# Substitutions in a minibinder against UPF0250 protein CL693_17275

The target is UPF0250 protein CL693_17275 from Pseudomonadota.

Target sequence: MSDLINGSGQKVVGSSEQEPPKIEFPCKDYPVKVMGDSGNDFHAFALEVMERHAPGLDQARITVKGSRNGRFQSITFLITATGPEQLQALHQELSASPMTKMVL

Starting binder: DRSREEQLIIQLVEFMAGPFKSERARRRRVREFIRYARTLPGLSPELRAFFGSEEPLLDMLDVVQ

In silico complex, binder last:
């Protein structure tokens, strides 16, 4: 099995083992980045899921970034995170779609 | 399947971290990942196609960062 070394010379070992910063809930302006297929179908899907799990999110603050060749988009939502169960549920639902490539 | 795709994308993003001197160097690094992914057992045909192709991976990297 070959080791992967990143541009900083660090060995890539898969999932991070670093302790994350502690987050107190509720956490305002929590960013959720959803990456997947370009187009309105994915955008509408992601918005519907995010609004159900985080009612009242500000649609004016949603940002979208497209890929150079137009295959993918990244949609960043700012939500009030109410707890780890909420975050787990939205991640699971978003990731269940074949249109979704990654959720951060 | 979905979880494995996400794990491979995370690995790719981490593998591509850091500055590159040129687009040629960046593309060479993506090809290293493709060779690595080719050695992985049990990938579905869809994952083999996605992680075997330079342009789709470069496009994915554009939106993850």
């Amino acid at each position: 099995m070959s080791d992967l070394i990143n541009g900083s010379g660090q060995k890539v070992v898969g999932s991070s083992e670093q302790e994350p910063p502690k987050i107190e809930f509720p956490c305002k302006d929590y960013p959720v980045k959803v990456m997947g297929d370009s187009g309105n179908d994915f955008h509408a899907f992601a918005l519907e899921v995010m609004e159900r799990h985080a009612p009242g999110l500000d649609q004016a603050r949603i940002t979208v970034k497209g890929s150079r060749n137009g295959r993918f988009q990244s949609i960043t939502f700012l939500i009030t995170a109410t707890g780890p169960e909420q975050l787990q549920a939205l991640h699971q639902e978003l990731s269940a779609s074949p249109m979704t490539k990654m959720v951060l | 399947d979905r979880s494995r795709e996400e794990q491979l994308i995370i690995q790719l993003v981490e593998f591509m971290a850091g500055p590159f001197k040129s687009e040629r160097a960046r593309r060479r690094r993506v090809r290293e990942f493709i060779r690595y992914a080719r050695t992985l057992p049990g990938l579905s045909p869809e994952l083999r196609a996605f992680f075997g192709s330079e342009e789709p991976l470069l496009d994915m990297l554009d939106v993850v960062q």

Structures and binding changes alike are computed predictions, not laboratory measurements.

## Step 1: P56->I

Is P56->I worth making in the binder? Probably, yes: a large gain in binding is predicted. In helix 4, proline touches only the target's R71, while isoleucine also reaches F72. The branched hydrocarbon plausibly covers that aromatic ring better, and removing proline may also steady the helix. This variant becomes the baseline.

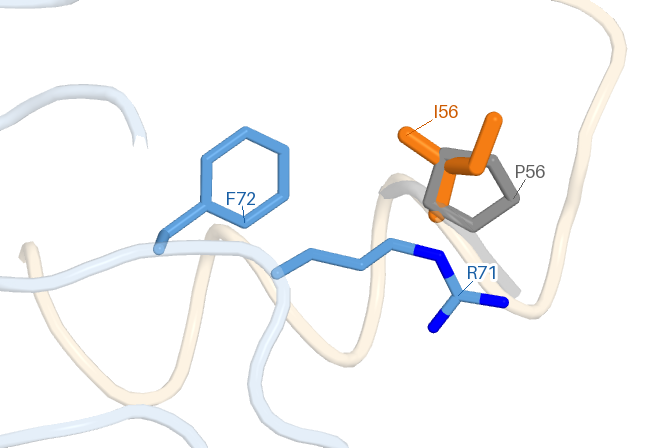
P56->I beside target R71 and F72, with the old side chain gray, the new one orange and target residues blue. These views use one predicted model apiece and draw its polar contacts as dashes; the discussion ignores those that don't recur across predictions.

## Step 2: D1->H

Say we engineer D1->H into the binder: gain, loss or no real change? No real change in binding is predicted. Neither residue makes steady contact with the target from this terminal loop. Binder R2 loses its contacts with target S95, S97 and P98, while new ones elsewhere may compensate. The baseline stays.

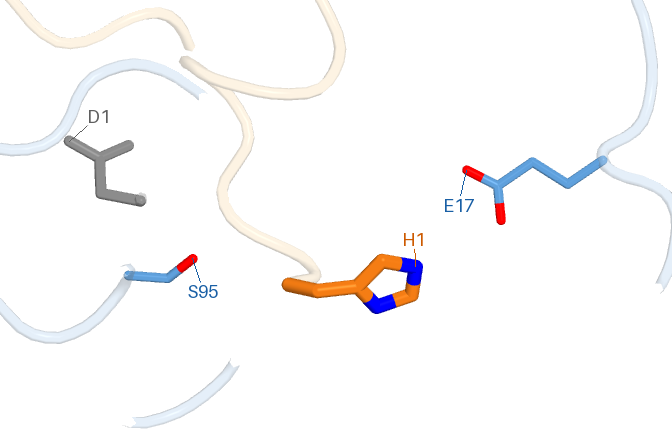
D1->H with target E17 and S95, the old binder laid onto the new pose.

## Step 3: D1->H/M60->F

Were the binder to carry D1->H/M60->F, how would it fare? It is predicted to bind better than the baseline. In helix 4, methionine meets target F72, and phenylalanine adds K101. H1 still has no steady partner and made little difference alone, so the gain probably comes from F60, whose broad ring suits an aromatic neighbour and lysine's hydrocarbon stem. Both substitutions carry forward.

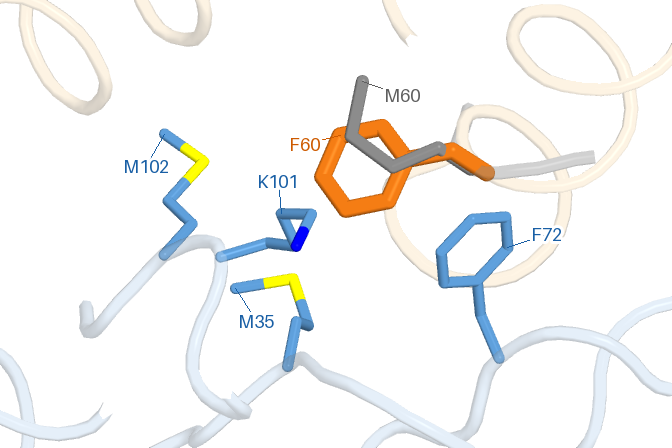
M60->F among target M35, F72, K101 and M102.

## Step 4: R29->K/D59->R

Would the R29->K/D59->R variant outcompete the baseline? No, it is predicted to lose by a wide margin, and it cannot be placed reliably on the target. Binder R29, in helix 2, has no steady contact in the baseline. D59, in helix 4, hydrogen-bonds along the target's S67 to R71 loop and forms a salt bridge with R71. Reversing its charge beside this positive loop is the likelier cause, though neither substitution is tested alone. Both are dropped.

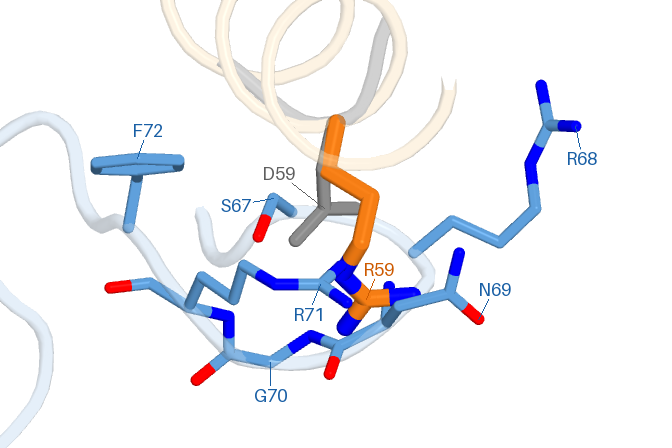
D59->R beside target S67 through F72, the variant laid onto the earlier design's pose.

## Step 5: F50->Q

What does F50->Q do to the interaction? It is predicted to loosen it greatly. Phenylalanine in helix 3 lies against target F72 and K101, whereas glutamine keeps only K101. The binder shifts, and its E5 loses a salt bridge to that lysine. A polar amide is probably a poor replacement for hydrophobic contact with F72. The baseline stands.

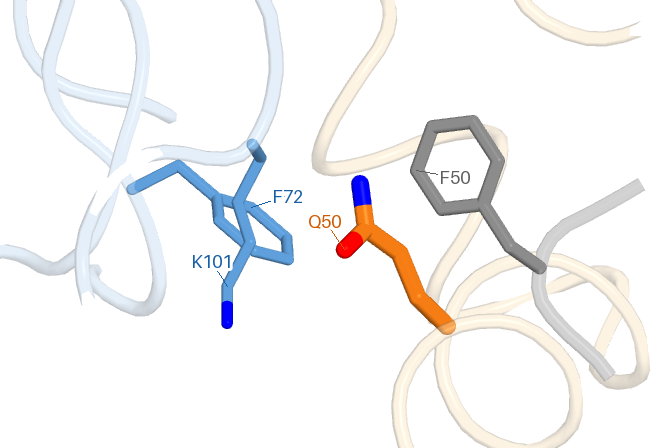
F50->Q beside target F72 and K101.

## Step 6: I9->V

Is I9->V worth a place in the binder? Not for binding, where no change is expected. The shorter side chain in helix 1 keeps target M102 but lets go of K101. Binder E6 and I10 now also touch M102, perhaps making up the difference. The substitution is not kept.

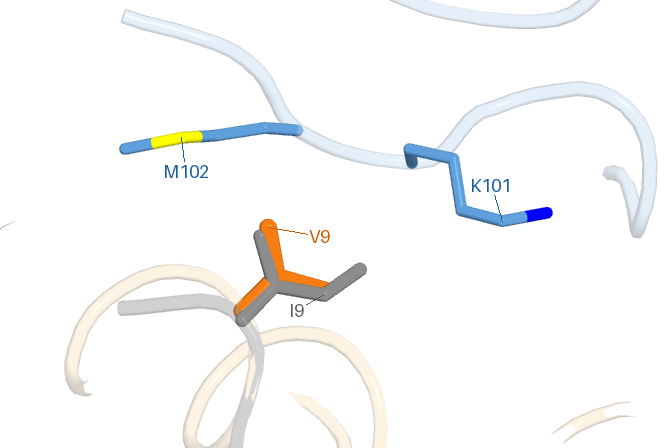
I9->V beside target K101 and M102.

## Step 7: F50->I

Say we put F50->I into the binder: does binding rise, fall or hold? A gain is predicted. Isoleucine touches target F72 and K101 just as phenylalanine does, so its partners alone do not explain the result. The binder shifts, giving up the E5 salt bridge while its R2, I10 and E46 reach target V103, L104 and P98, respectively. A smaller side chain that, unlike glutamine, remains hydrophobic may allow a better fit. This becomes the baseline.

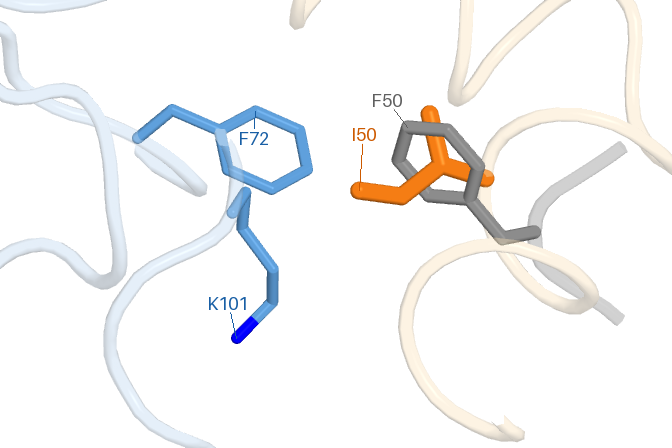
F50->I beside target F72 and K101.

## Step 8: V64->L

How would a binder carrying V64->L fare against the baseline? Far worse, by prediction. At the end of helix 4, leucine retains valine's backbone hydrogen bond to target K33 and its contact with M35. However, the binder moves, and its V63 loses a backbone hydrogen bond to target S74. The extra bulk may push the helix out of place. V64 stays.

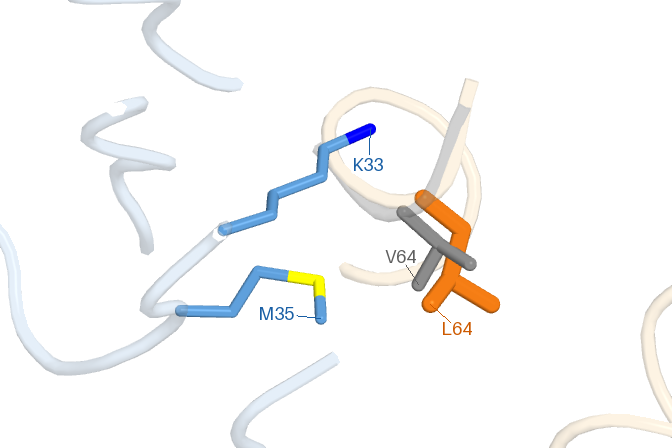
V64->L beside target K33 and M35.

## Step 9: L12->F/E32->A

Would L12->F/E32->A beat the baseline for the target? No, much weaker binding is predicted. Binder L12, in helix 1, rests against target L4 and I5, while binder E32, in helix 2, grazes target M1, S2 and I5. Neither replacement holds a steady contact, and the pose changes. Losing touch with the target's N-terminus may matter, but the two effects cannot be separated. Neither substitution is kept.

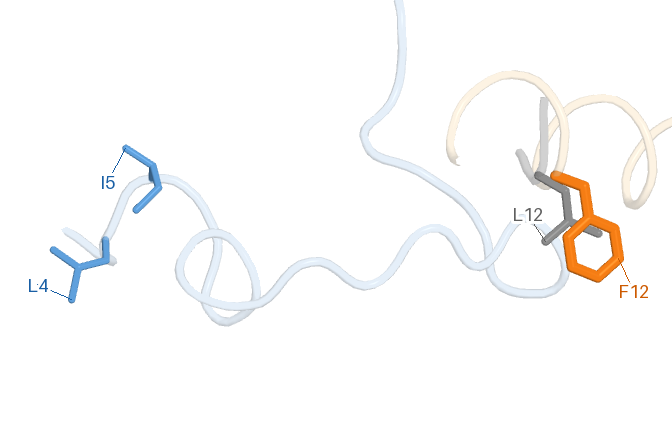
L12->F with target L4 and I5.

## Step 10: L12->Y/Y36->F

What does L12->Y/Y36->F do to the interaction? Nothing notable; it is predicted to hold. Tyrosine at binder position 12 keeps target L4 but loses I5, and position 36, in helix 2, also gives up I5. An aromatic residue at 12 is therefore tolerated in this pairing, which cautions against blaming ring size alone for the previous result. The baseline is unchanged.

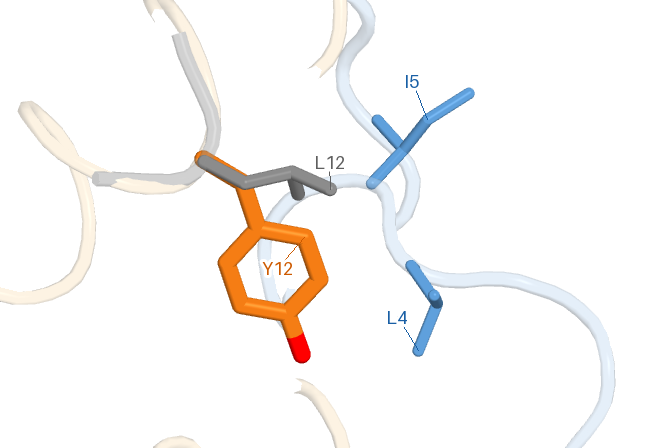
L12->Y with target L4 and I5.

## Step 11: V64->I

Is V64->I worth making? Probably not; binding is predicted to fall sharply. The contacts with target K33 and M35 survive, but the binder shifts and its R2, I10 and V13 part from target V103, L104 and M102. Isoleucine shares valine's branching near the backbone yet fares like leucine, suggesting that there is little room for an added carbon. Valine remains.

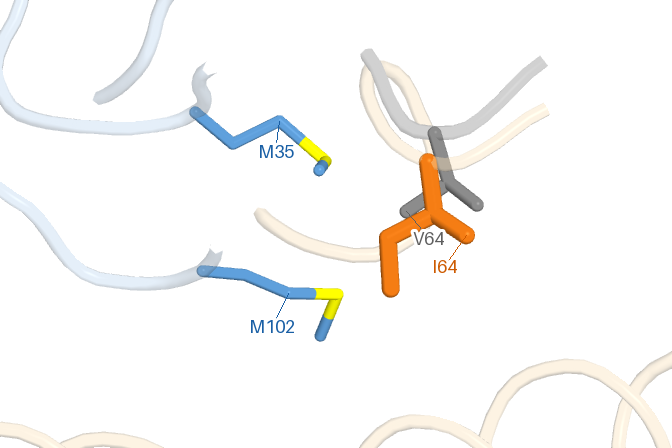
V64->I with target M35 and M102.

## Step 12: F33->N

Suppose we introduce F33->N: gain, loss or neither? Neither, according to the prediction. Phenylalanine in helix 2 only brushes target I5, and asparagine has no steady partner. Although the pose moves and binder L47 leaves target K101, the ring seems to contribute little to the interface. The substitution is set aside.

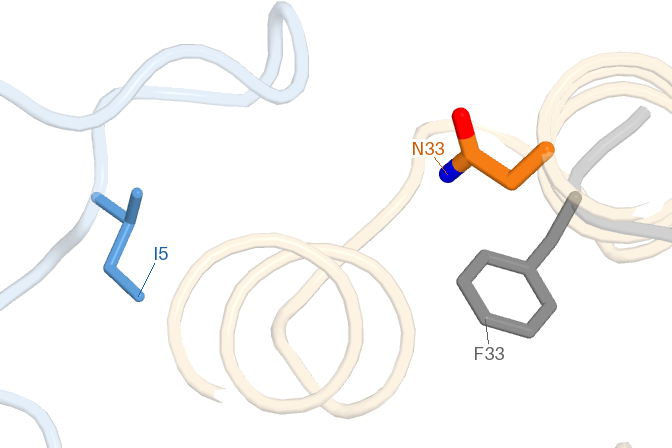
F33->N with target I5.

## Step 13: E55->Q/Q65->T

Were the binder to carry E55->Q/Q65->T, how would it compare? It is expected to bind far worse than the baseline. Before and after, position 55 in helix 4 just skims target R71, and the binder's last residue skims target K33 and K65. The pose shifts, with contacts to target V103 and L104 rearranged. Removing a negative charge near R71 could contribute, but the local contacts do not explain the loss and neither substitution is isolated. Both are dropped.

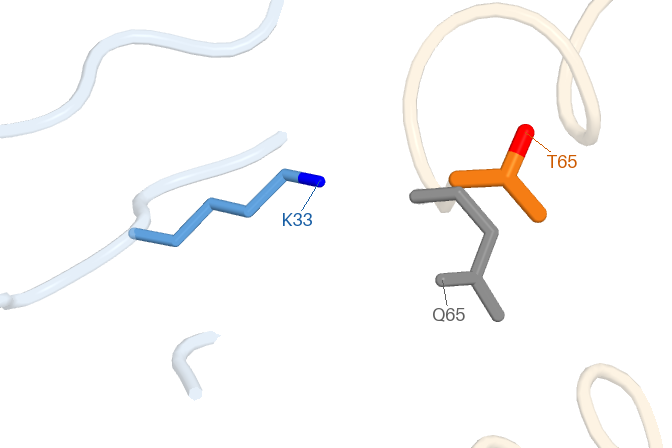
Q65->T with target K33.

## Step 14: I56->F

Would the I56->F variant outcompete the baseline? No, it is predicted to lose heavily. Phenylalanine keeps target R71 but misses F72, and the binder shifts. Proline at this position also lacks the F72 contact, so a shape that reaches that ring appears to matter more than hydrophobic bulk. I56 stays.

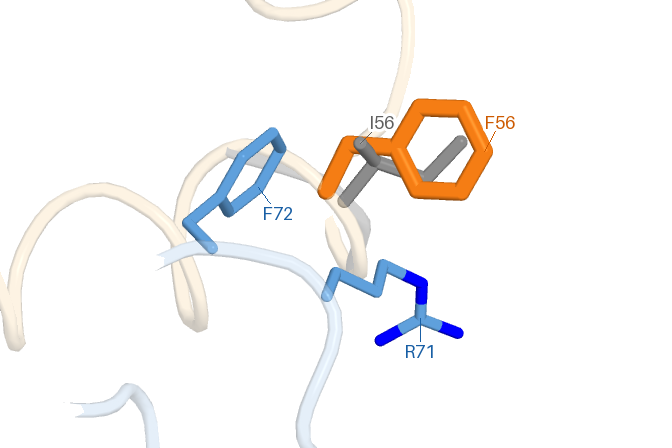
I56->F beside target R71 and F72.

## Step 15: F60->D

What does F60->D do to the interaction? It is predicted to weaken it severely, leaving no dependable bound arrangement. In the baseline, binder F60 nestles among target M35, F72, K101 and M102. Aspartate removes the ring and puts a charge into largely nonpolar surroundings, a cost that the nearby lysine apparently cannot repay. F60 is retained.

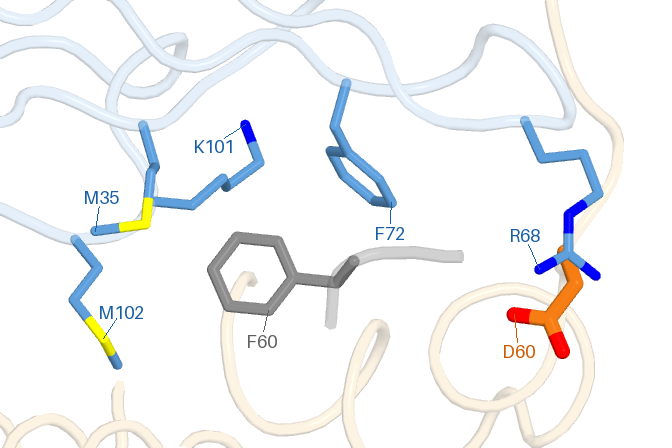
F60->D with target M35, R68, F72, K101 and M102, the variant laid onto the earlier design's pose.

## Step 16: R38->A

Is R38->A worth adopting? Not for binding; no real change is expected. Neither arginine nor alanine makes steady contact with the target from this spot in helix 2, which probably explains the indifference. Binder E55 gains a salt bridge to target R71 without evident benefit. The baseline stands.

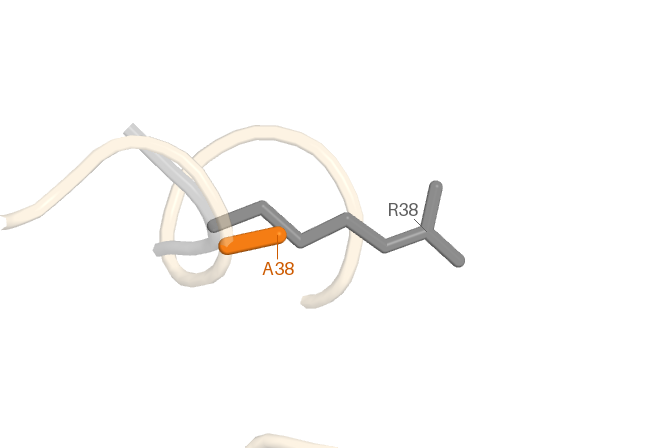
R38->A, with no target residue close enough to be drawn.

## The best design

The best design comes from step 7 and carries D1->H/F50->I/P56->I/M60->F. It is predicted to bind far better than the start, with a confidently modelled interface.

Final binder: HRSREEQLIIQLVEFMAGPFKSERARRRRVREFIRYARTLPGLSPELRAIFGSEEILLDFLDVVQ

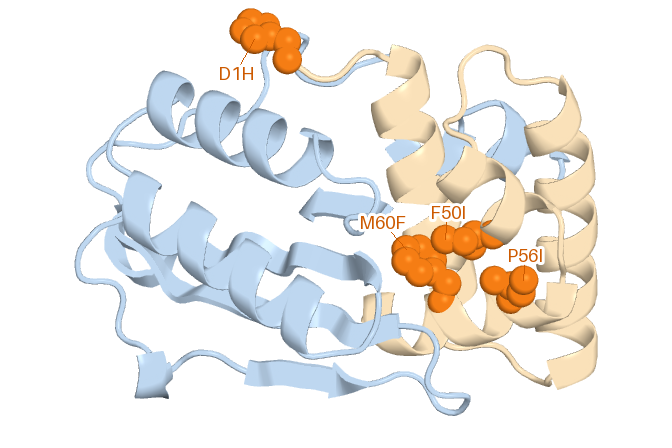
The whole final complex, with the target pale blue, the binder pale orange and side chains that differ from the start as orange spheres.

## What does this target want from a binder?

The predictions favor well-fitted hydrophobic side chains around target F72: isoleucine at binder positions 50 and 56, and phenylalanine at 60, which also reaches target M35, K101 and M102. Helix 4 carries much of the interface. Its acidic D59 and D62 pair with target R71 and R68, while its V63 and V64 make backbone hydrogen bonds to target S74 and K33. Small valine is preferred at 64; the roles of binder D62 and V63 rest on modelled contacts alone.

The predictions disfavor glutamine at binder position 50, proline or phenylalanine at 56, aspartate at 60 and extra bulk at 64. A positive charge at 59 is probably also best avoided, as are the pairs L12->F/E32->A and E55->Q/Q65->T. Positions 1, 9, 33 and 38 tolerate the substitutions tried, with little change in predicted binding.